The target is a putative pterin-4-alpha-carbinolamine dehydratase.

Target sequence: MEIQAPEQLIGKKCKPCEGGVEPCTTPQAQQQLERLDGWYLTEGGQRIRKDWTVKNFMEGMDFFNRVAEIAEDDGHHPDLHIAGYRNISIELWTHAIGGLSENDFILAAKIDKTAP

Starting minibinder: RDRRLTLDVSSDGESAIILFSFNPDAYPGETEALADVKAPRVIRQFLVNEDGELLFEPILNAGASASPELRAWVFRNFAREVRRLHPEYLELVR

Predicted starting complex, target first:
Amino acid sequence: MEIQAPEQLIGKKCKPCEGGVEPCTTPQAQQQLERLDGWYLTEGGQRIRKDWTVKNFMEGMDFFNRVAEIAEDDGHHPDLHIAGYRNISIELWTHAIGGLSENDFILAAKIDKTAP
Amino acid sequence: RDRRLTLDVSSDGESAIILFSFNPDAYPGETEALADVKAPRVIRQFLVNEDGELLFEPILNAGASASPELRAWVFRNFAREVRRLHPEYLELVR
């Protein structure tokens, strides 16, 4: 995977990721995360995650609804978490390959554009 | 375990991901340094090789635009807590 600026990632559409495609290596993922803000590696480098504390529950839900529109439009869906009524997390990974693909970074960049 | 700092270590077989999580609520006298924190925890993530050497600039989940005050707070508290709780990682203190 080529390392891309956020502006390049935002301009792309997620593509279906077929099994047999190699996941990003941990160093590749780390390098890409350097071009993003606040995303970090989890699950042994298989996932990326970002956390927010929002003002209240409805701000979190409104943000998640904006993320859902992006996810449906691109056909790639994150894991969404809210706990303690206003602590939210988004985790991205590509199930078909058990790791990270370009789609995860495309979505991360788009999510950041709509973040609260 | 410790309410101030937690540690999570994982591996992909060749590299280790060392993730420290600070709980801002456990540092009540530091509210000005932490004013720009927009997450429940402050994350400091290191990626090291098999020899324990840092491969890339560590990630701070406050992002590349974290204030000098926040960076200084992270450095002070990371050094203090690592020395106390996780001395095996002192080489990562900067």

All structures here are predictions, and every effect on binding is computed from their interfaces rather than measured.

What does L19R/F56G do to the starting design, our first template? It is predicted to destabilize the complex. On binder strand 2, R19 keeps leucine's contact with target Y40 and adds a hydrogen bond to the L41 backbone. But the loop's F56 rested against target P27, Q30 and Q31, a helical surface that glycine cannot cover. Binder residues 38–40 also lose their contacts.

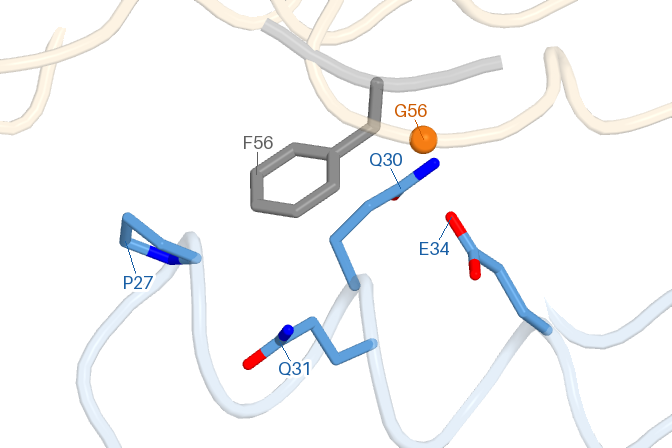
F56G near target P27, Q30, Q31 and E34, with the old side chain gray, the new residue orange and the target blue. The close-ups each come from a single predicted structure, whose polar contacts are dashed; the description keeps to bonds found in a majority of the models.

How about two loop swaps, D12F/S65A? Predicted binding is sharply reduced. Phenylalanine lies against target T26 and G44 but cannot make aspartate's hydrogen bond to T26, a possible cause. Position 65 only grazes target D37 either way.

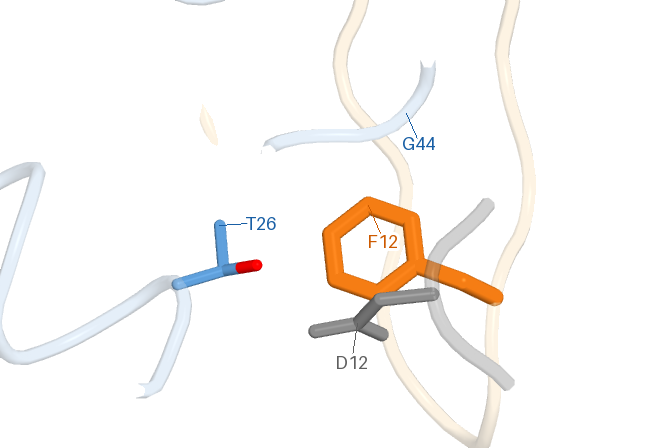
D12F beside target T26 and G44.

Where does L47Q/E57G lead? This mutant is far inferior by the score, and the model cannot place it reliably. L47, on binder strand 3, sat against target T26 and Q30, while the loop's E57 only skimmed Q30 and E34. A more polar residue 47 or a floppier loop could be responsible.

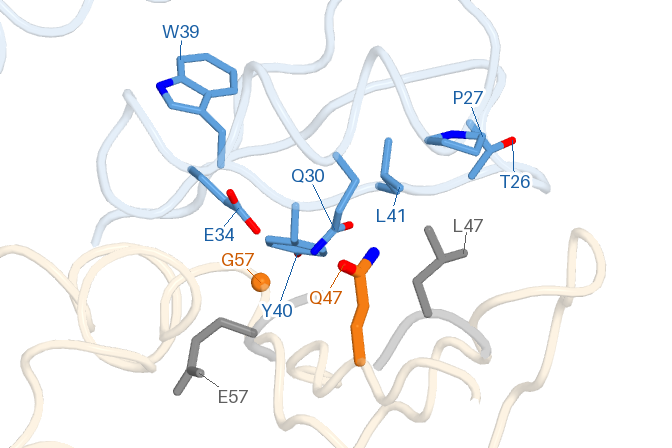
L47Q/E57G overlaid on the template's pose, near target T26, Q30 and E34.

What happens with D12R/L19V? The pair is computed to be strongly unfavorable. Arginine trades the hydrogen bond to target T26 for contact with G44 and Q46, and the shorter valine no longer reaches Y40. Binder Q45 loses its bond to target Q30, and a new salt bridge from binder R41 to target D51 apparently fails to compensate.

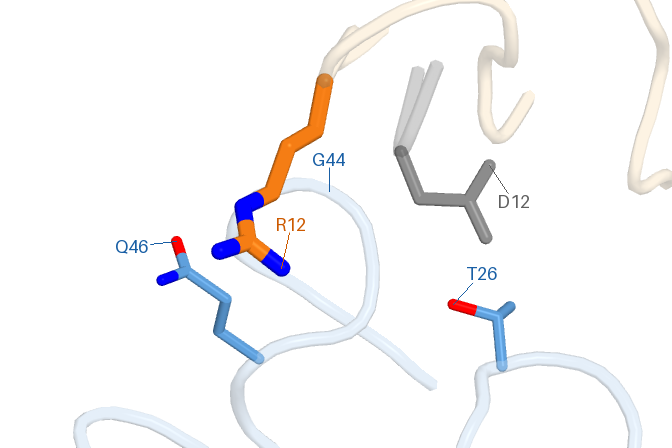
D12R with target T26, G44 and Q46.

What is the effect of N61Q/A62H? It is predicted to destabilize the complex severely, leaving the pose uncertain. N61, on binder strand 4, lay against target G38, and A62 brushed D37. Both replacements are larger and may crowd this target loop.

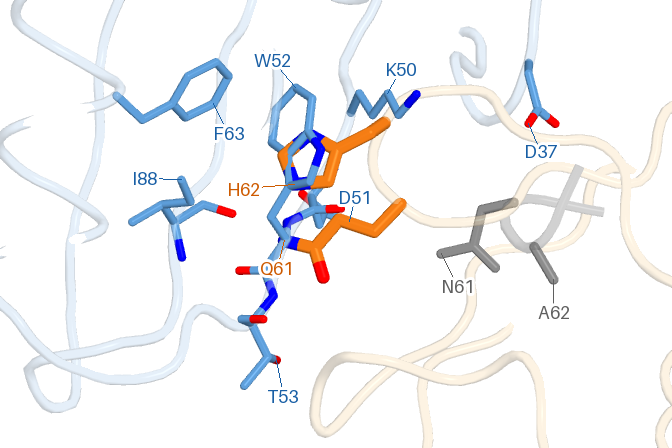
N61Q/A62H on the template's pose, with target residues including D37, D51 and W52.

And Q45H/N61M? Predicted binding drops steeply, with no dependable pose. From binder strand 3, Q45 hydrogen-bonded to target Q30 and the L41 backbone while touching Y40. Histidine's rigid ring may not span those partners, though methionine also removes the amide beside target G38.

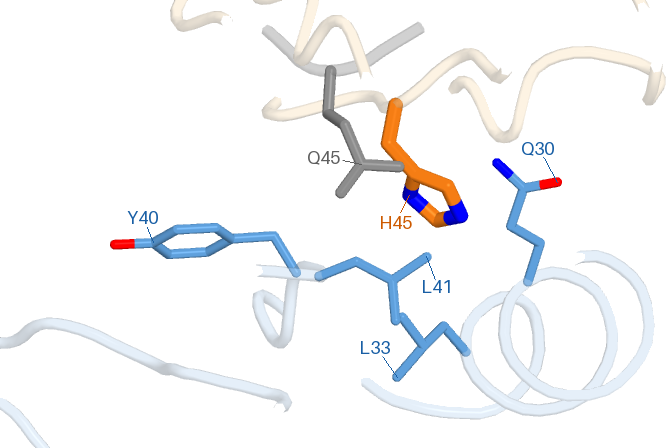
Q45H among target Q30, L33, Y40 and L41.

What comes of turning two acids into amides, D12N/E57Q? Predicted binding is improved, and this mutant becomes the template. N12 keeps the hydrogen bond to target T26 and adds one to the G44 backbone, plausibly because an amide can donate where a carboxylate only accepts. Nearby, binder S10 gains contact with target E43, and I17 shifts from T26 toward G45. Q57 stays marginal.

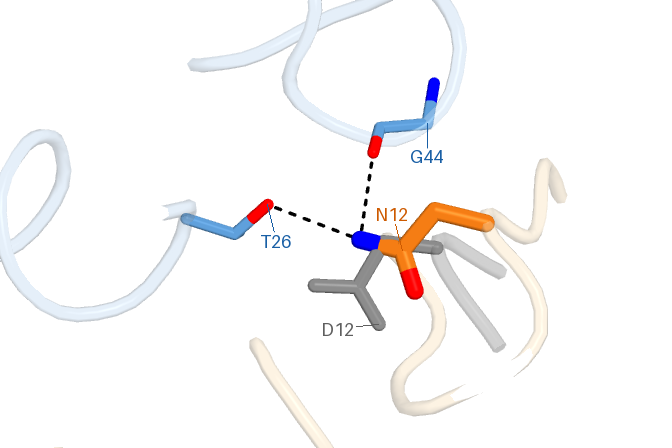
D12N next to target T26 and G44.

How does S10V/I43M fare? It is computed to be highly unfavorable, and its placement is unresolved. On binder strand 1, S10 hydrogen-bonded to the target's G44 backbone, which valine's side chain cannot do. Methionine also reshapes strand 3's contact with target Y40, so the cause is ambiguous.

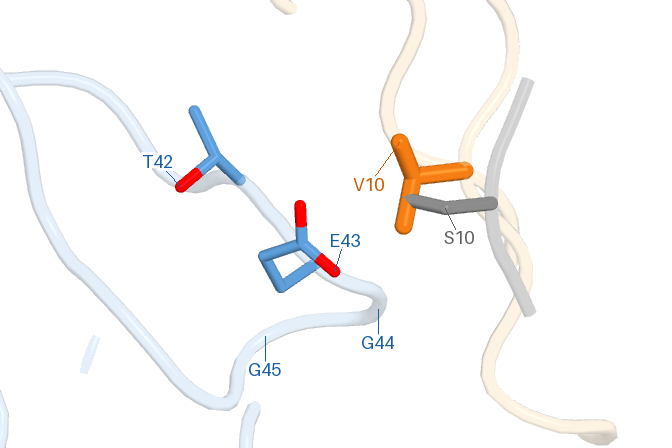
S10V superimposed on the template's pose, by target T42, E43, G44 and G45.

What about F56G/Q57E? By the score, it is inferior to the template. The backbone of E57 gains a hydrogen bond to target Q30, but G56 abandons the ring's contacts with P27, Q30 and Q31. Both F56G mutants lose ground, suggesting that covering this helix matters.

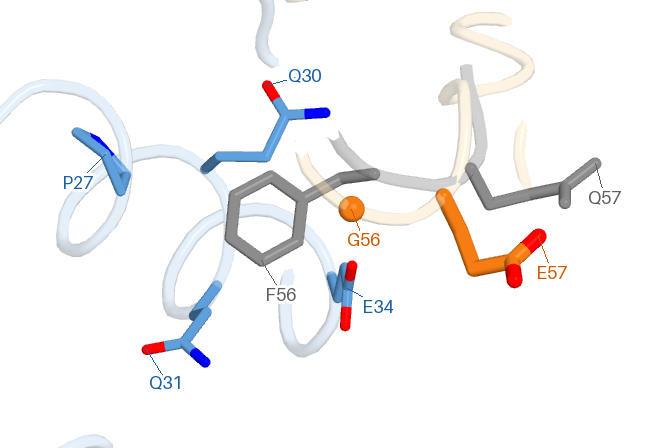
F56G/Q57E facing target P27, Q30, Q31 and E34.

What follows from N12D/L19R? Predicted binding is greatly reduced, and no trustworthy pose emerges. Aspartate removes the amide that bonded to the target's G44 backbone, while arginine puts a charge where leucine met Y40. Either could contribute.

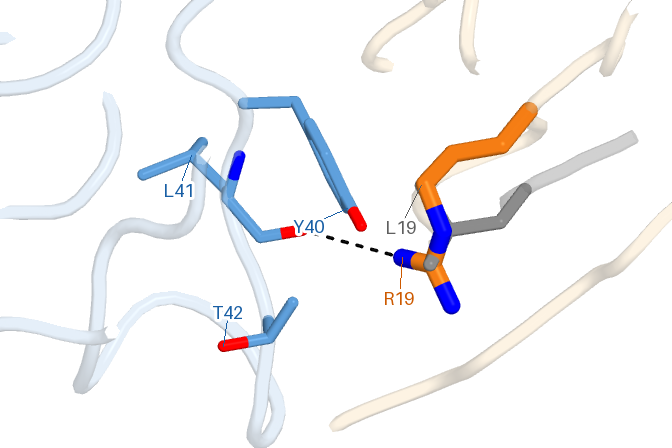
L19R near target Y40, L41 and T42.

And with the pairing L19R/Q57E? This is predicted to destabilize the complex considerably. R19 touches target Y40 and bonds to the L41 backbone, and E57's backbone bonds to E34. However, binder S10 and N12 both lose their hydrogen bonds to target G44. Arginine may gain its own bond at its neighbors' expense.

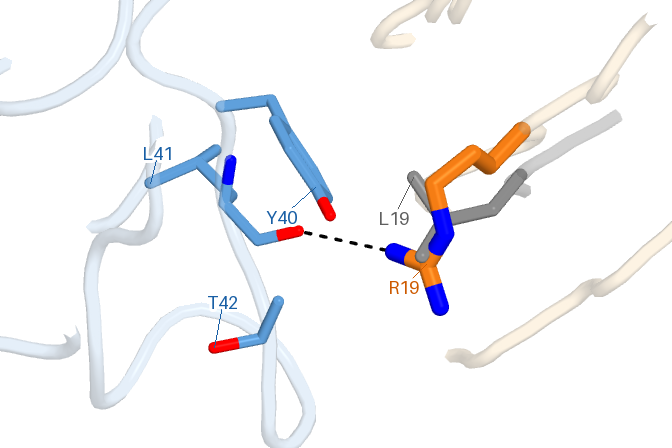
L19R alongside target Y40, L41 and T42.

What does F46L/Q57E bring? It is superior by the score and takes over as the template, now carrying D12N and F46L, with the original E57 restored. The contacts don't explain the gain. Neither residue at position 46, on strand 3, touches the target consistently, position 57 stays peripheral, and binder I17 loses contact with target G45.

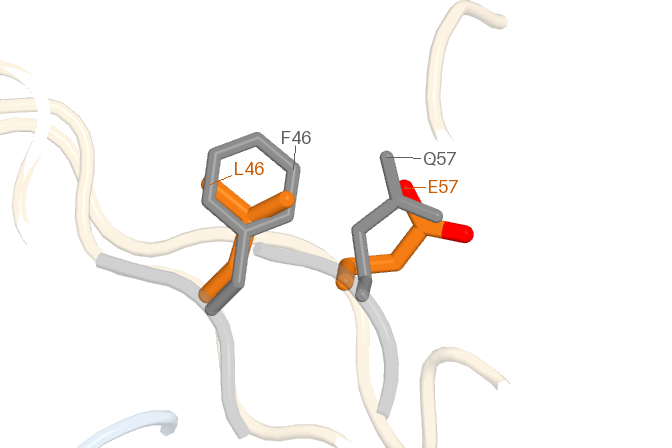
Q57E and F46L, with no target residue close enough to draw.

How does the complex respond to S11E/K38R? The swaps are computed to be very unfavorable, and the docking becomes uncertain. S11 only grazed target G44, and the loop's K38 bonded to target T53 backbone to backbone, as arginine could too. The old contacts offer no clear explanation.

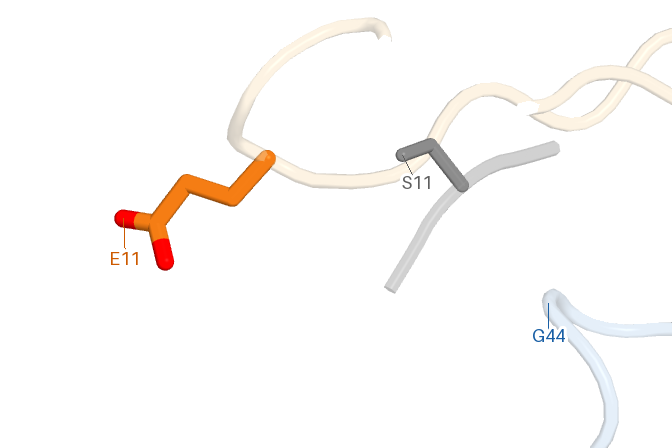
S11E placed on the template's pose, beside target G44.

What of S10D/L60S? Predicted binding falls a long way, without a reliable pose. Aspartate replaces the hydroxyl that bonded to target G44 and brings a negative charge toward E43, which may repel it. L60 hardly met target G38, but serine there could weaken binder strand 4.

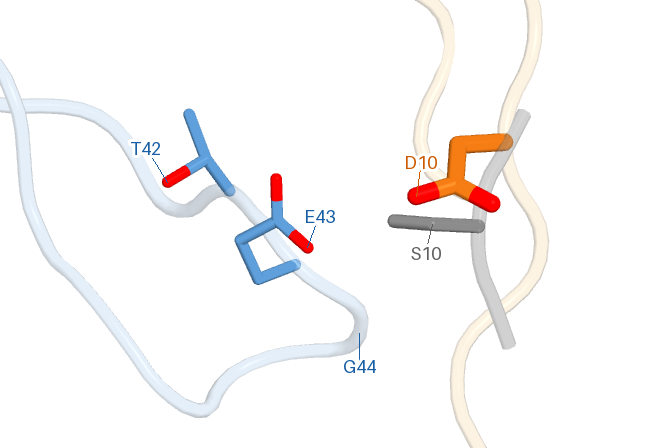
S10D on the template's pose, near target T42, E43 and G44.

Where does L47P/A64M leave things? The mutant is far inferior by the score and cannot be positioned with confidence. Proline removes the leucine that met target T26 and Q30 and, lacking a backbone NH, may disrupt strand 3. Methionine adds bulk where A64 brushed target D37.

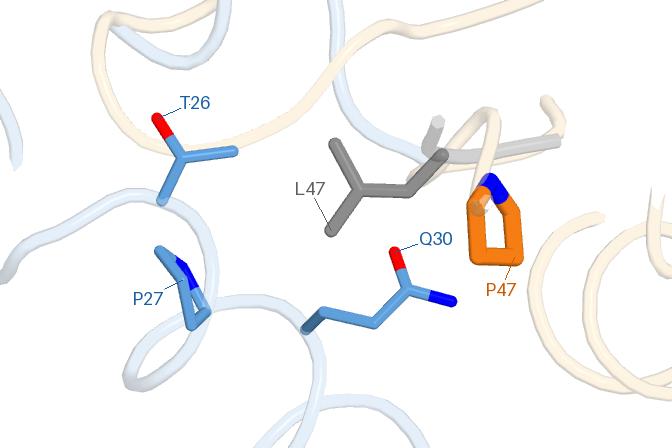
L47P overlaid on the template's pose, by target T26, P27 and Q30.

What do the loop swaps A39V/F56Y do? They are predicted to destabilize the complex heavily, leaving the binding mode in doubt. A39 sat against target D51, and F56 against P27, Q30 and Q31. Valine's branching or tyrosine's hydroxyl may not fit, but the two cannot be separated.

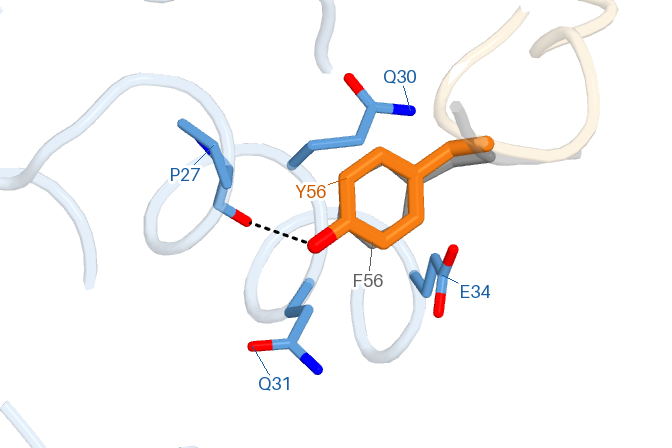
F56Y with target P27, Q30, Q31 and E34.

How about G63V/A64R? This pair is computed to be deeply unfavorable, with an unsettled pose. These small binder loop residues lightly touched the target, G63 at D51 and W52, and A64 at D37. Larger ones may crowd the site or deny the loop a shape that glycine allows.

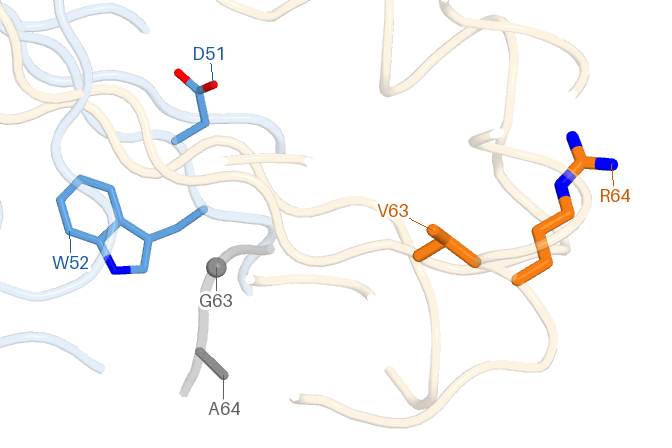
G63V/A64R superimposed on the template's pose, near target D51 and W52.

What results from Q45K/L60F? Predicted binding is much reduced, and the model finds no convincing placement. Lysine can donate hydrogen bonds but cannot accept them, so it may not replace glutamine between target Q30 and the L41 backbone. The ring added at position 60, near target G38, could also contribute.

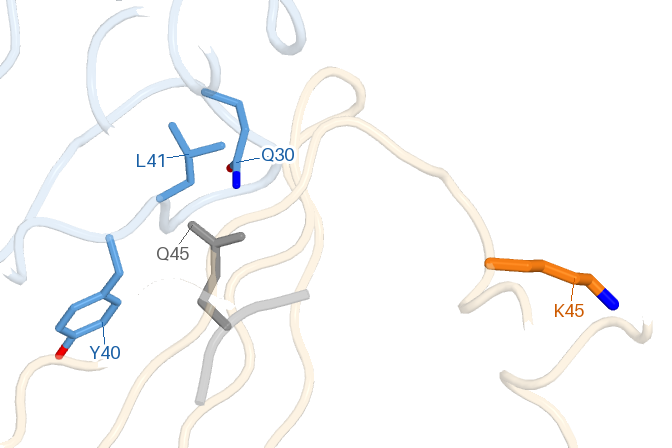
Q45K on the template's pose, among target Q30, Y40 and L41.

What happens with N12H/I17P? It scores as far inferior, and its pose is unreliable. Histidine may miss asparagine's bonds to target T26 and G44. Proline removes the isoleucine lying against target L41 and G44 and probably distorts binder strand 2.

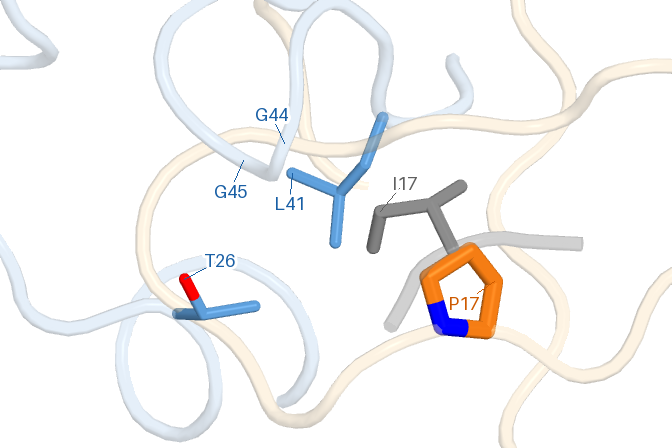
I17P laid onto the template's pose, near target T26, L41, G44 and G45.

The best design overall is the starting binder with D12N/F46L. It is far superior to the start by the score, and its interface is predicted with confidence.

Final sequence: RDRRLTLDVSSNGESAIILFSFNPDAYPGETEALADVKAPRVIRQLLVNEDGELLFEPILNAGASASPELRAWVFRNFAREVRRLHPEYLELVR

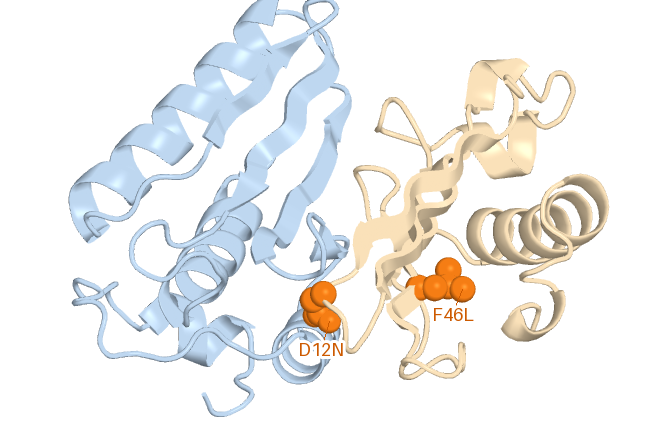
The final complex, with the target pale blue, the binder pale orange and the changed side chains as orange spheres.

So what does this target want? Since swaps came in pairs, advice on single positions is inference. The predictions favor compact, neutral hydrogen bonders at the target's G44 loop: serine at binder position 10 and asparagine at 12, which also reaches target T26. They favor glutamine at 45, bridging target Q30 and the L41 backbone.

Around these, the favored binder side chains are hydrophobic: I17 against target L41, L19, I43 and I59 against Y40, and L47 and F56 along the helix bearing Q30. At the edges, binder N61 and S65 bond to target G38 and D37, while K38, A39 and P40 meet T53, D51 and N87. Leucine at 46 accompanies a predicted gain without a steady contact.

The predictions argue against proline in the binder's contacting strands, arginine at 19, glycine at 56, large residues at 12 and added bulk across 61–64. Even a new hydrogen bond or salt bridge is not favored when established contacts are lost along with it.